Biochemist: The target is a bacterial acylphosphatase: MQRVKLTVHGRVQGVGYRYHTQQQAQQLGLVGYVQNQSDGTVEIVAEGDAAAIQQLLSWTQQGPPAARVERVESEALAAGQPFSAFEISK

The starting binder is a nanobody: DVQLVESGGGLVQPGGSLRLSCAASGRTFSRYSMGWFRQAPGKEREFIGAINRNGKLAYYAVSEKGRFTISRDNSKNTLYLQMNSLRPEDTAVYYCAASRIDDFEMKEGDVDYWGQGTLVTVSS

Backbone model:
Amino acid sequence: MQRVKLTVHGRVQGVGYRYHTQQQAQQLGLVGYVQNQSDGTVEIVAEGDAAAIQQLLSWTQQGPPAARVERVESEALAAGQPFSAFEISK
Amino acid sequence: DVQLVESGGGLVQPGGSLRLSCAASGRTFSRYSMGWFRQAPGKEREFIGAINRNGKLAYYAVSEKGRFTISRDNSKNTLYLQMNSLRPEDTAVYYCAASRIDDFEMKEGDVDYWGQGTLVTVSS
């Protein structure tokens, strides 16, 4: 069980990134959230099995067809309050 | 074979910054995930972070708290570590590492090549 925070840089807002992230994370059995940031990035927090997180990280580098992902930074997080689902957070 | 040579270490005051470089000699640098480790005196070597083959995904250990940035330039066969807000507990020998396994984190047992290390001393 791992928890990570991702910051996705590029042309990643207004391109369906959050919707498709939720779809991918739910299919992988991950919990957490995805959120647009005021600086133009997308923030993702995901918790689950290491293999599922690796698959999500692989997908986030490409994103949906309309996105242009330049860089993904991820950071291991310590355990925290549990999530019950994977949600889009404004 | 890949040979890795770190540079940029030295003495810096607390709060200061350093940029470490790792020059790779070899024709297949872009086929390796690259990582940084460090070893403080009397401690086990610890993982700092890693960056995948094309440089799009960087992953950082919990202990960094956003102070370090990893990047790579495949056209120059060079890996970088930008360290900001340095503290005395960052004093260590810093090692460059290369692995053929392209996972988001780099496990020490999966490292194929190590650099010799560069010493960073943070002291007033």

Structural biologist: Every structure and binding outcome here is predicted, with nothing measured.

Biochemist: Numbering each chain sequentially, what do K56I and A58R do? Binder K56 hydrogen-bonds to the backbone of target V69 and V72, and binder A58 pairs its backbone with target V72 and S74.

Structural biologist: Predicted binding is essentially unchanged, so the start remains the running best. I56 trades the bond to target V69 for packing on Q61 and R71. R58 forms a salt bridge with target E73 but sits near the like-charged R71, so gains and costs may cancel.

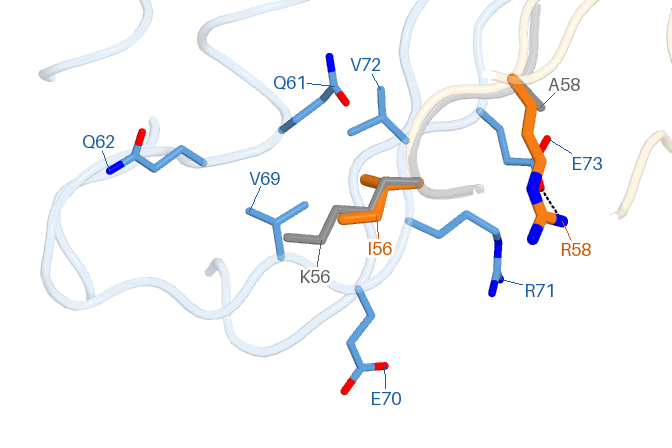
K56I and A58R near target Q61, V69, R71 and E73, with old side chains gray, new ones orange and target residues blue. Throughout, dashed lines are the polar contacts of just the one model drawn; the text follows the consensus of the predictions, so the two can differ.

Biochemist: What about K56G and A58P, at those same backbone-pairing positions?

Structural biologist: Predicted binding is far weaker, and no reliable pose emerges. Proline lacks a backbone NH to donate and glycine adds flexibility, so either could disrupt pairing with the target strand.

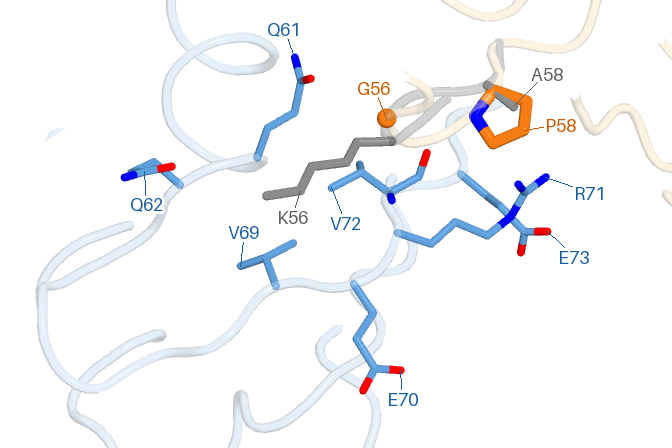
K56G and A58P overlaid on the earlier pose, beside target V69 to E73.

Biochemist: And L57Y with F104L? Binder L57 rests against the target's own L57, Q61 and V72, and binder F104 against target I53, Q54 and L57.

Structural biologist: This candidate ranks far worse and cannot be placed with confidence. Both contacts with the target helix change at once, so I can't separate their effects.

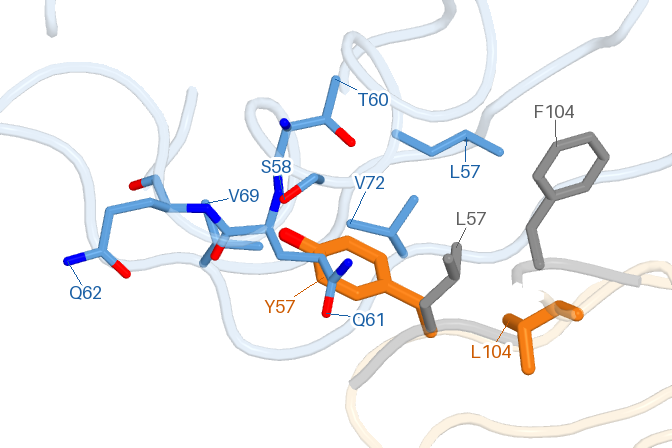
L57Y and F104L overlaid on the earlier pose, near target L57, Q61 and V72.

Biochemist: Suppose binder L57 and its strand-pairing neighbor change together, as L57W and A58V?

Structural biologist: Predicted binding is greatly reduced. With no dependable complex, the contacts can't explain why.

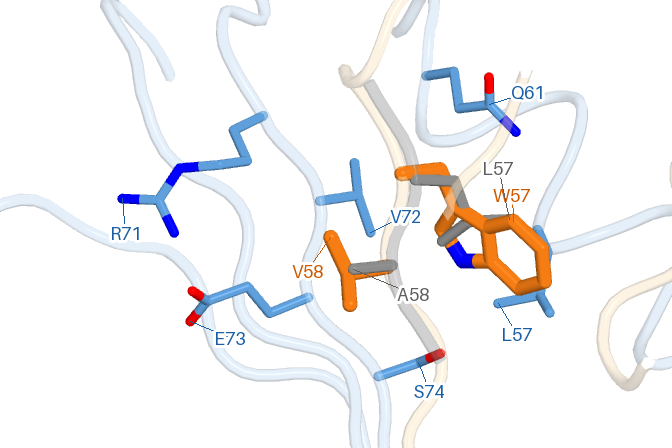
L57W and A58V near target L57, Q61, V72 and S74.

Biochemist: How does L57Y fare with D103Y? Binder D103 hydrogen-bonds to target Q54.

Structural biologist: The pair is computed to be strongly unfavorable, with an uncertain pose. Both candidates with tyrosine at binder position 57 do badly, hinting that it fits poorly, though neither tests it alone.

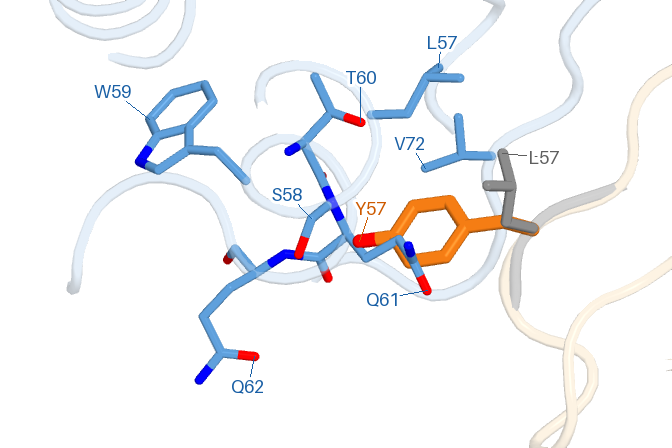
L57Y overlaid on the earlier pose, near target L57, Q61 and V72.

Biochemist: What about A58L and Y59Q, along the target strand? Binder Y59 lies against target S74 and A76.

Structural biologist: The predicted effect is strongly negative, and the binder finds no convincing position. Losing the ring's packing may matter, although the leucine could also contribute.

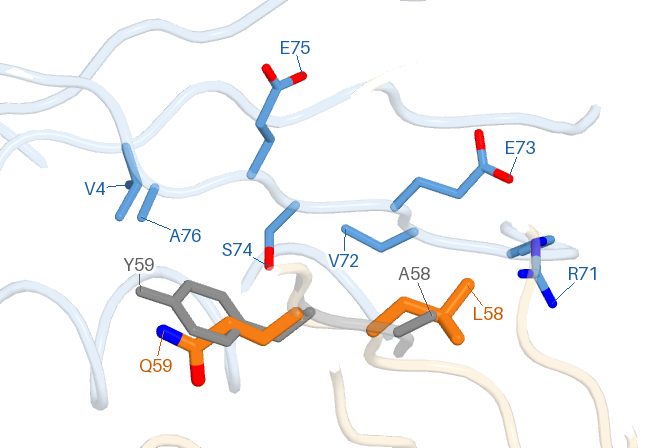
A58L and Y59Q overlaid on the earlier pose, along target R71 to A76.

Biochemist: And K56I with K107L? Binder K56 bonds to the target backbone, while K107, in CDR3, has no persistent target contact.

Structural biologist: It ranks far worse, with no trustworthy pose. K56I is tolerated alongside A58R, so perhaps K107L disturbs the loop, or the arginine compensates in that earlier candidate.

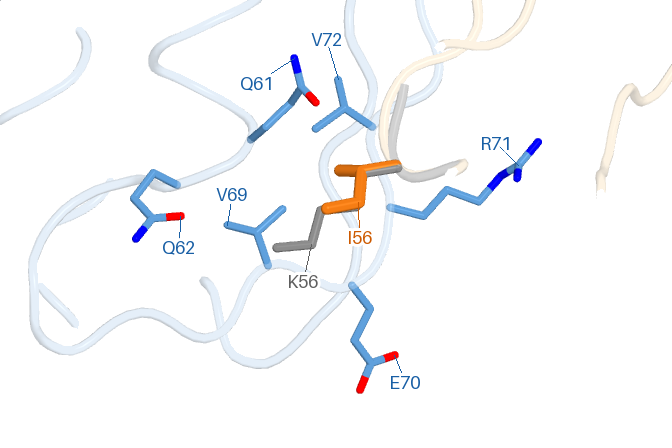
K56I overlaid on the earlier pose, near target Q61, V69 and R71.

Biochemist: What happens with K56D and E105L? Binder K56 reaches target V69, whereas binder E105 only grazes target Q2.

Structural biologist: Predicted binding is much weaker, and the placement is unresolved. Aspartate can't donate a hydrogen bond to a backbone carbonyl as lysine can, which may be part of the cost.

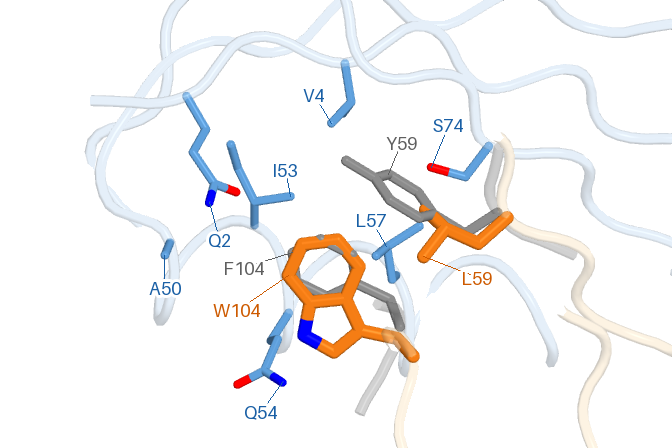
Y59L and F104W near target Q54, L57 and S74.

Biochemist: Take Y59L and F104W. Binder Y59 covers target S74 and A76, and binder F104 covers target I53, Q54 and L57.

Structural biologist: The pair is computed to be highly unfavorable. L59 loses target A76 and W104 loses target I53. Binder Y60 gains packing on target E73, but binder L57 parts from target L57 and binder A58 loses a bond to target S74. The new shapes seem to unsettle the wider fit.

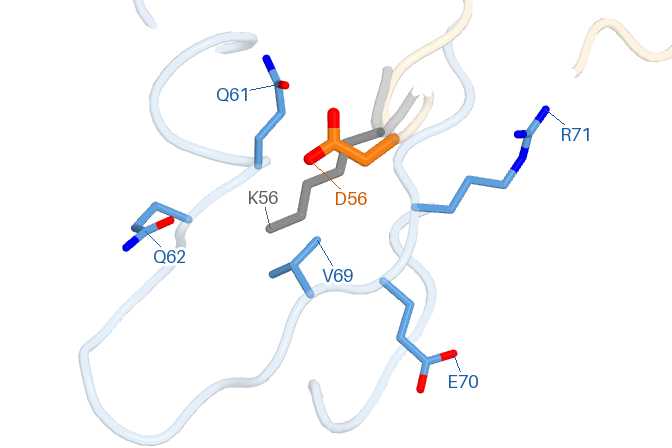
K56D overlaid on the earlier pose, near target Q61, V69 and E70.

Biochemist: How about G55V and A58L? Binder G55 just brushes target R71, close to where binder A58 pairs with the strand.

Structural biologist: Predicted binding is sharply reduced, without a credible pose. Valine may hinder a turn that glycine permits, but A58L also appears in another poor candidate.

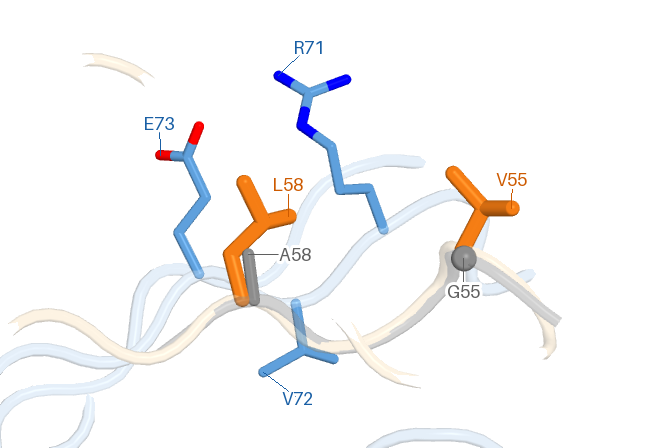
G55V and A58L beside target R71, V72 and E73.

Biochemist: And N52A with F104S? Binder N52 hydrogen-bonds to target Q61, on the helix that binder F104 packs against.

Structural biologist: This ranks far worse, and the complex is uncertain. Small, polar serine probably can't replace phenylalanine's hydrophobic surface, though its effect isn't isolated.

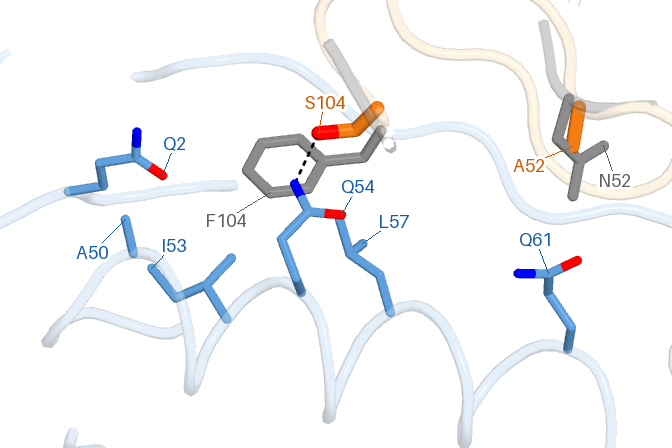
N52A and F104S near target I53, Q54, L57 and Q61.

Biochemist: What do A58V and E105R do? Binder A58 pairs with target V72 and S74, and binder E105 lightly touches target Q2.

Structural biologist: Predicted binding is improved, and both substitutions enter the running best. V58 keeps the backbone bonds, R105 still only skims target Q2, and binder Y59 gains packing on target E75. Valine's preference for strands may steady the pairing, and arginine may suit a site with several glutamates, but neither can claim the credit alone.

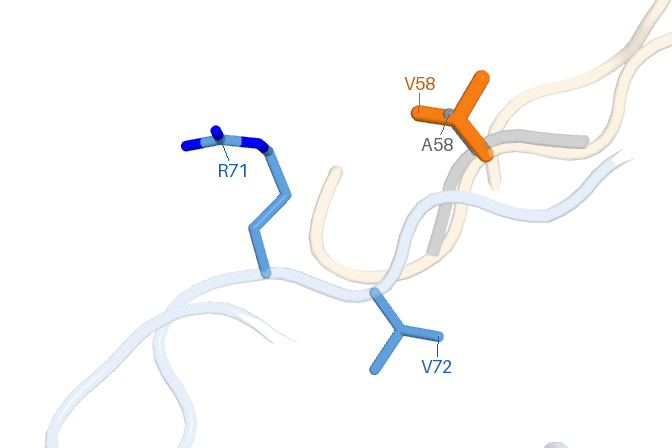
A58V beside target R71 and V72.

Biochemist: On that background, what about Y59M and D103Y? Binder Y59 now spans target S74, E75 and A76, while binder D103 hardly touches target Q54.

Structural biologist: Predicted binding is weaker. M59 reaches only target S74, and Y103 remains marginal. Binder V58 loses a hydrogen bond to target S74, and the backbones of binder D102 and F104 lose theirs to target Q54. A flexible chain may cover the strand less well than a ring.

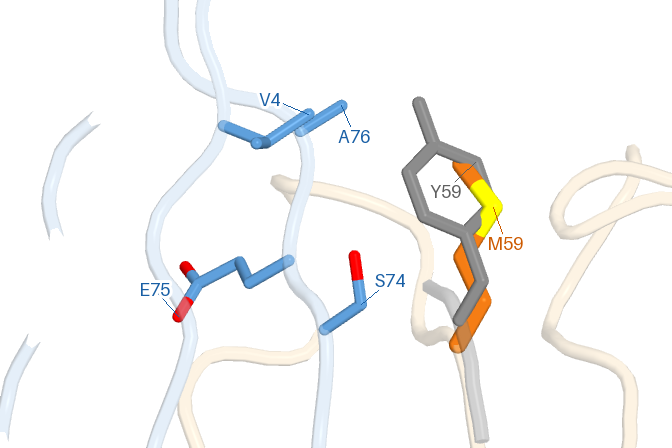
Y59M near target V4, S74, E75 and A76.

Biochemist: And N52G with Y59H? Binder N52 still bonds to target Q61, and binder Y59 spans that same stretch of strand.

Structural biologist: The predicted effect is positive, making this the running best. H59 keeps the packing on target S74, E75 and A76 and adds a hydrogen bond to S74. G52 has no steady contact, and binder V58 gives up one bond to target S74. A ring that both packs and hydrogen-bonds plausibly suits this spot, though glycine may also help the loop settle.

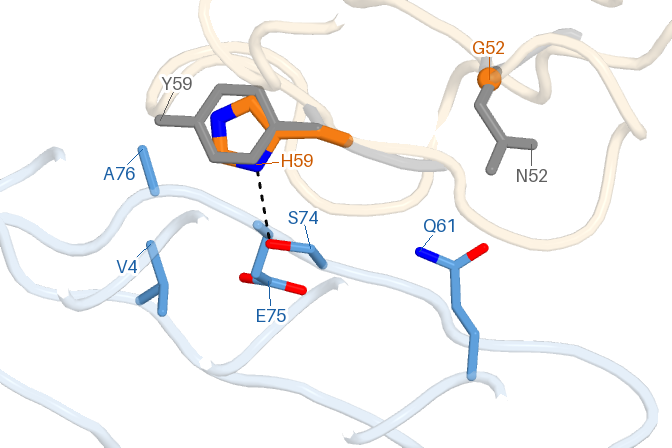
N52G and Y59H near target Q61, S74, E75 and A76.

Biochemist: What about L57W and F104Y? Binder L57 contacts target L57, Q61 and V72, and binder F104 contacts target I53, Q54 and L57.

Structural biologist: Predicted binding is about the same, so neither is carried forward. W57 keeps the helix contacts but loses target V72, Y104 preserves phenylalanine's contacts, and binder R105 gains packing on target A50. Given the earlier poor result with L57W, tolerance of tryptophan seems to depend on the surrounding residues.

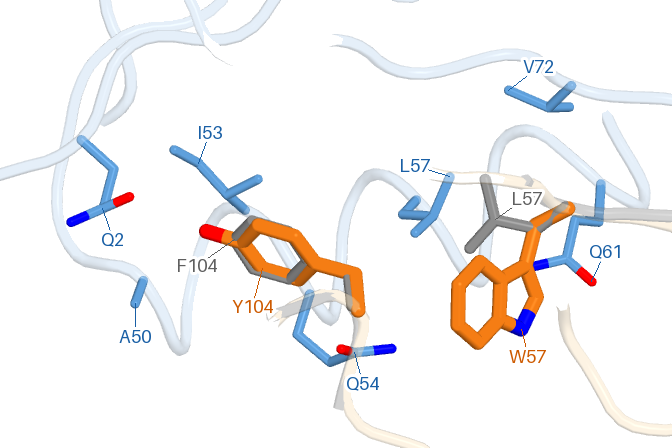
L57W and F104Y near target I53, Q54, L57, Q61 and V72.

Biochemist: And L57N with R105E? Binder L57 sits between the target's helix and strand, and binder R105 grazes target Q2 and A50.

Structural biologist: The candidate ranks far worse and has no reliable pose. The starting design accommodates glutamate at 105, so I suspect the polar asparagine facing hydrophobic target L57 and V72, though the charge reversal may contribute.

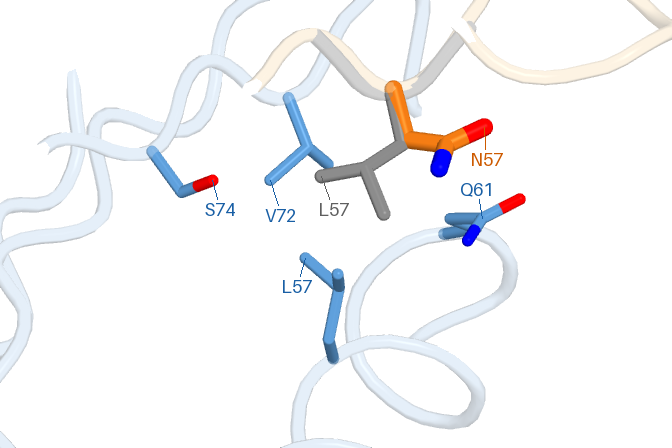
L57N near target L57, Q61, V72 and S74.

Biochemist: How do N54L and H59V fare? Binder N54 brushes target Q61, and binder H59 bonds to target S74 while covering S74 to A76.

Structural biologist: Predicted binding is greatly reduced. L54 makes no lasting contact, and V59 touches only target S74. Binder Y60 loses its backbone pairing with target A76, and binder L57 loses target L57, although binder F104 gains target Q2 and A50. Without the ring, that end of the paired strand may loosen.

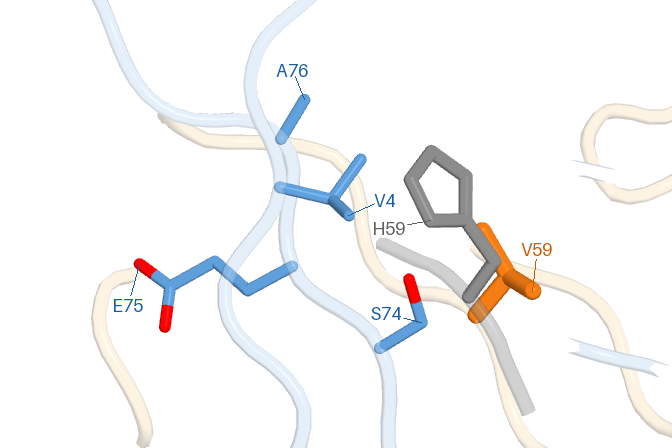
H59V near target V4, S74, E75 and A76.

Biochemist: Which design is best overall?

Structural biologist: The one carrying N52G, A58V, Y59H and E105R: DVQLVESGGGLVQPGGSLRLSCAASGRTFSRYSMGWFRQAPGKEREFIGAIGRNGKLVHYAVSEKGRFTISRDNSKNTLYLQMNSLRPEDTAVYYCAASRIDDFRMKEGDVDYWGQGTLVTVSS

It ranks far better than the start, and its interface is predicted with confidence.

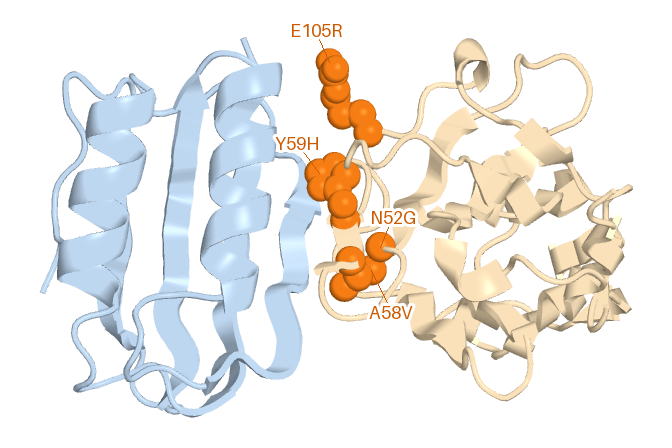
The whole final complex, with the target pale blue, the binder pale orange and side chains that differ from the start as orange spheres.

Biochemist: So what does this target want from a binder?

Structural biologist: The predictions favor backbone pairing of binder positions 56, 58 and 60 with target V72, S74 and A76, with binder V62 packing on target A76 and L77. Along that binder segment, they favor lysine at 56 to reach the target backbone, valine at 58, and a ring at 59, especially histidine. Against the target helix, they favor a hydrophobic residue such as leucine at binder position 57 and phenylalanine or tyrosine at 104, with the backbones of binder 102 and 104 bonding to target Q54.

Binder G52 and R105 accompany the gains without a clear contact to explain them. Since substitutions always come in pairs, each preference is an inference. On that basis, the predictions argue against proline or leucine at 58, glycine or aspartate at 56, asparagine or tyrosine at 57, losing the ring at 59, and leucine, serine or tryptophan at 104.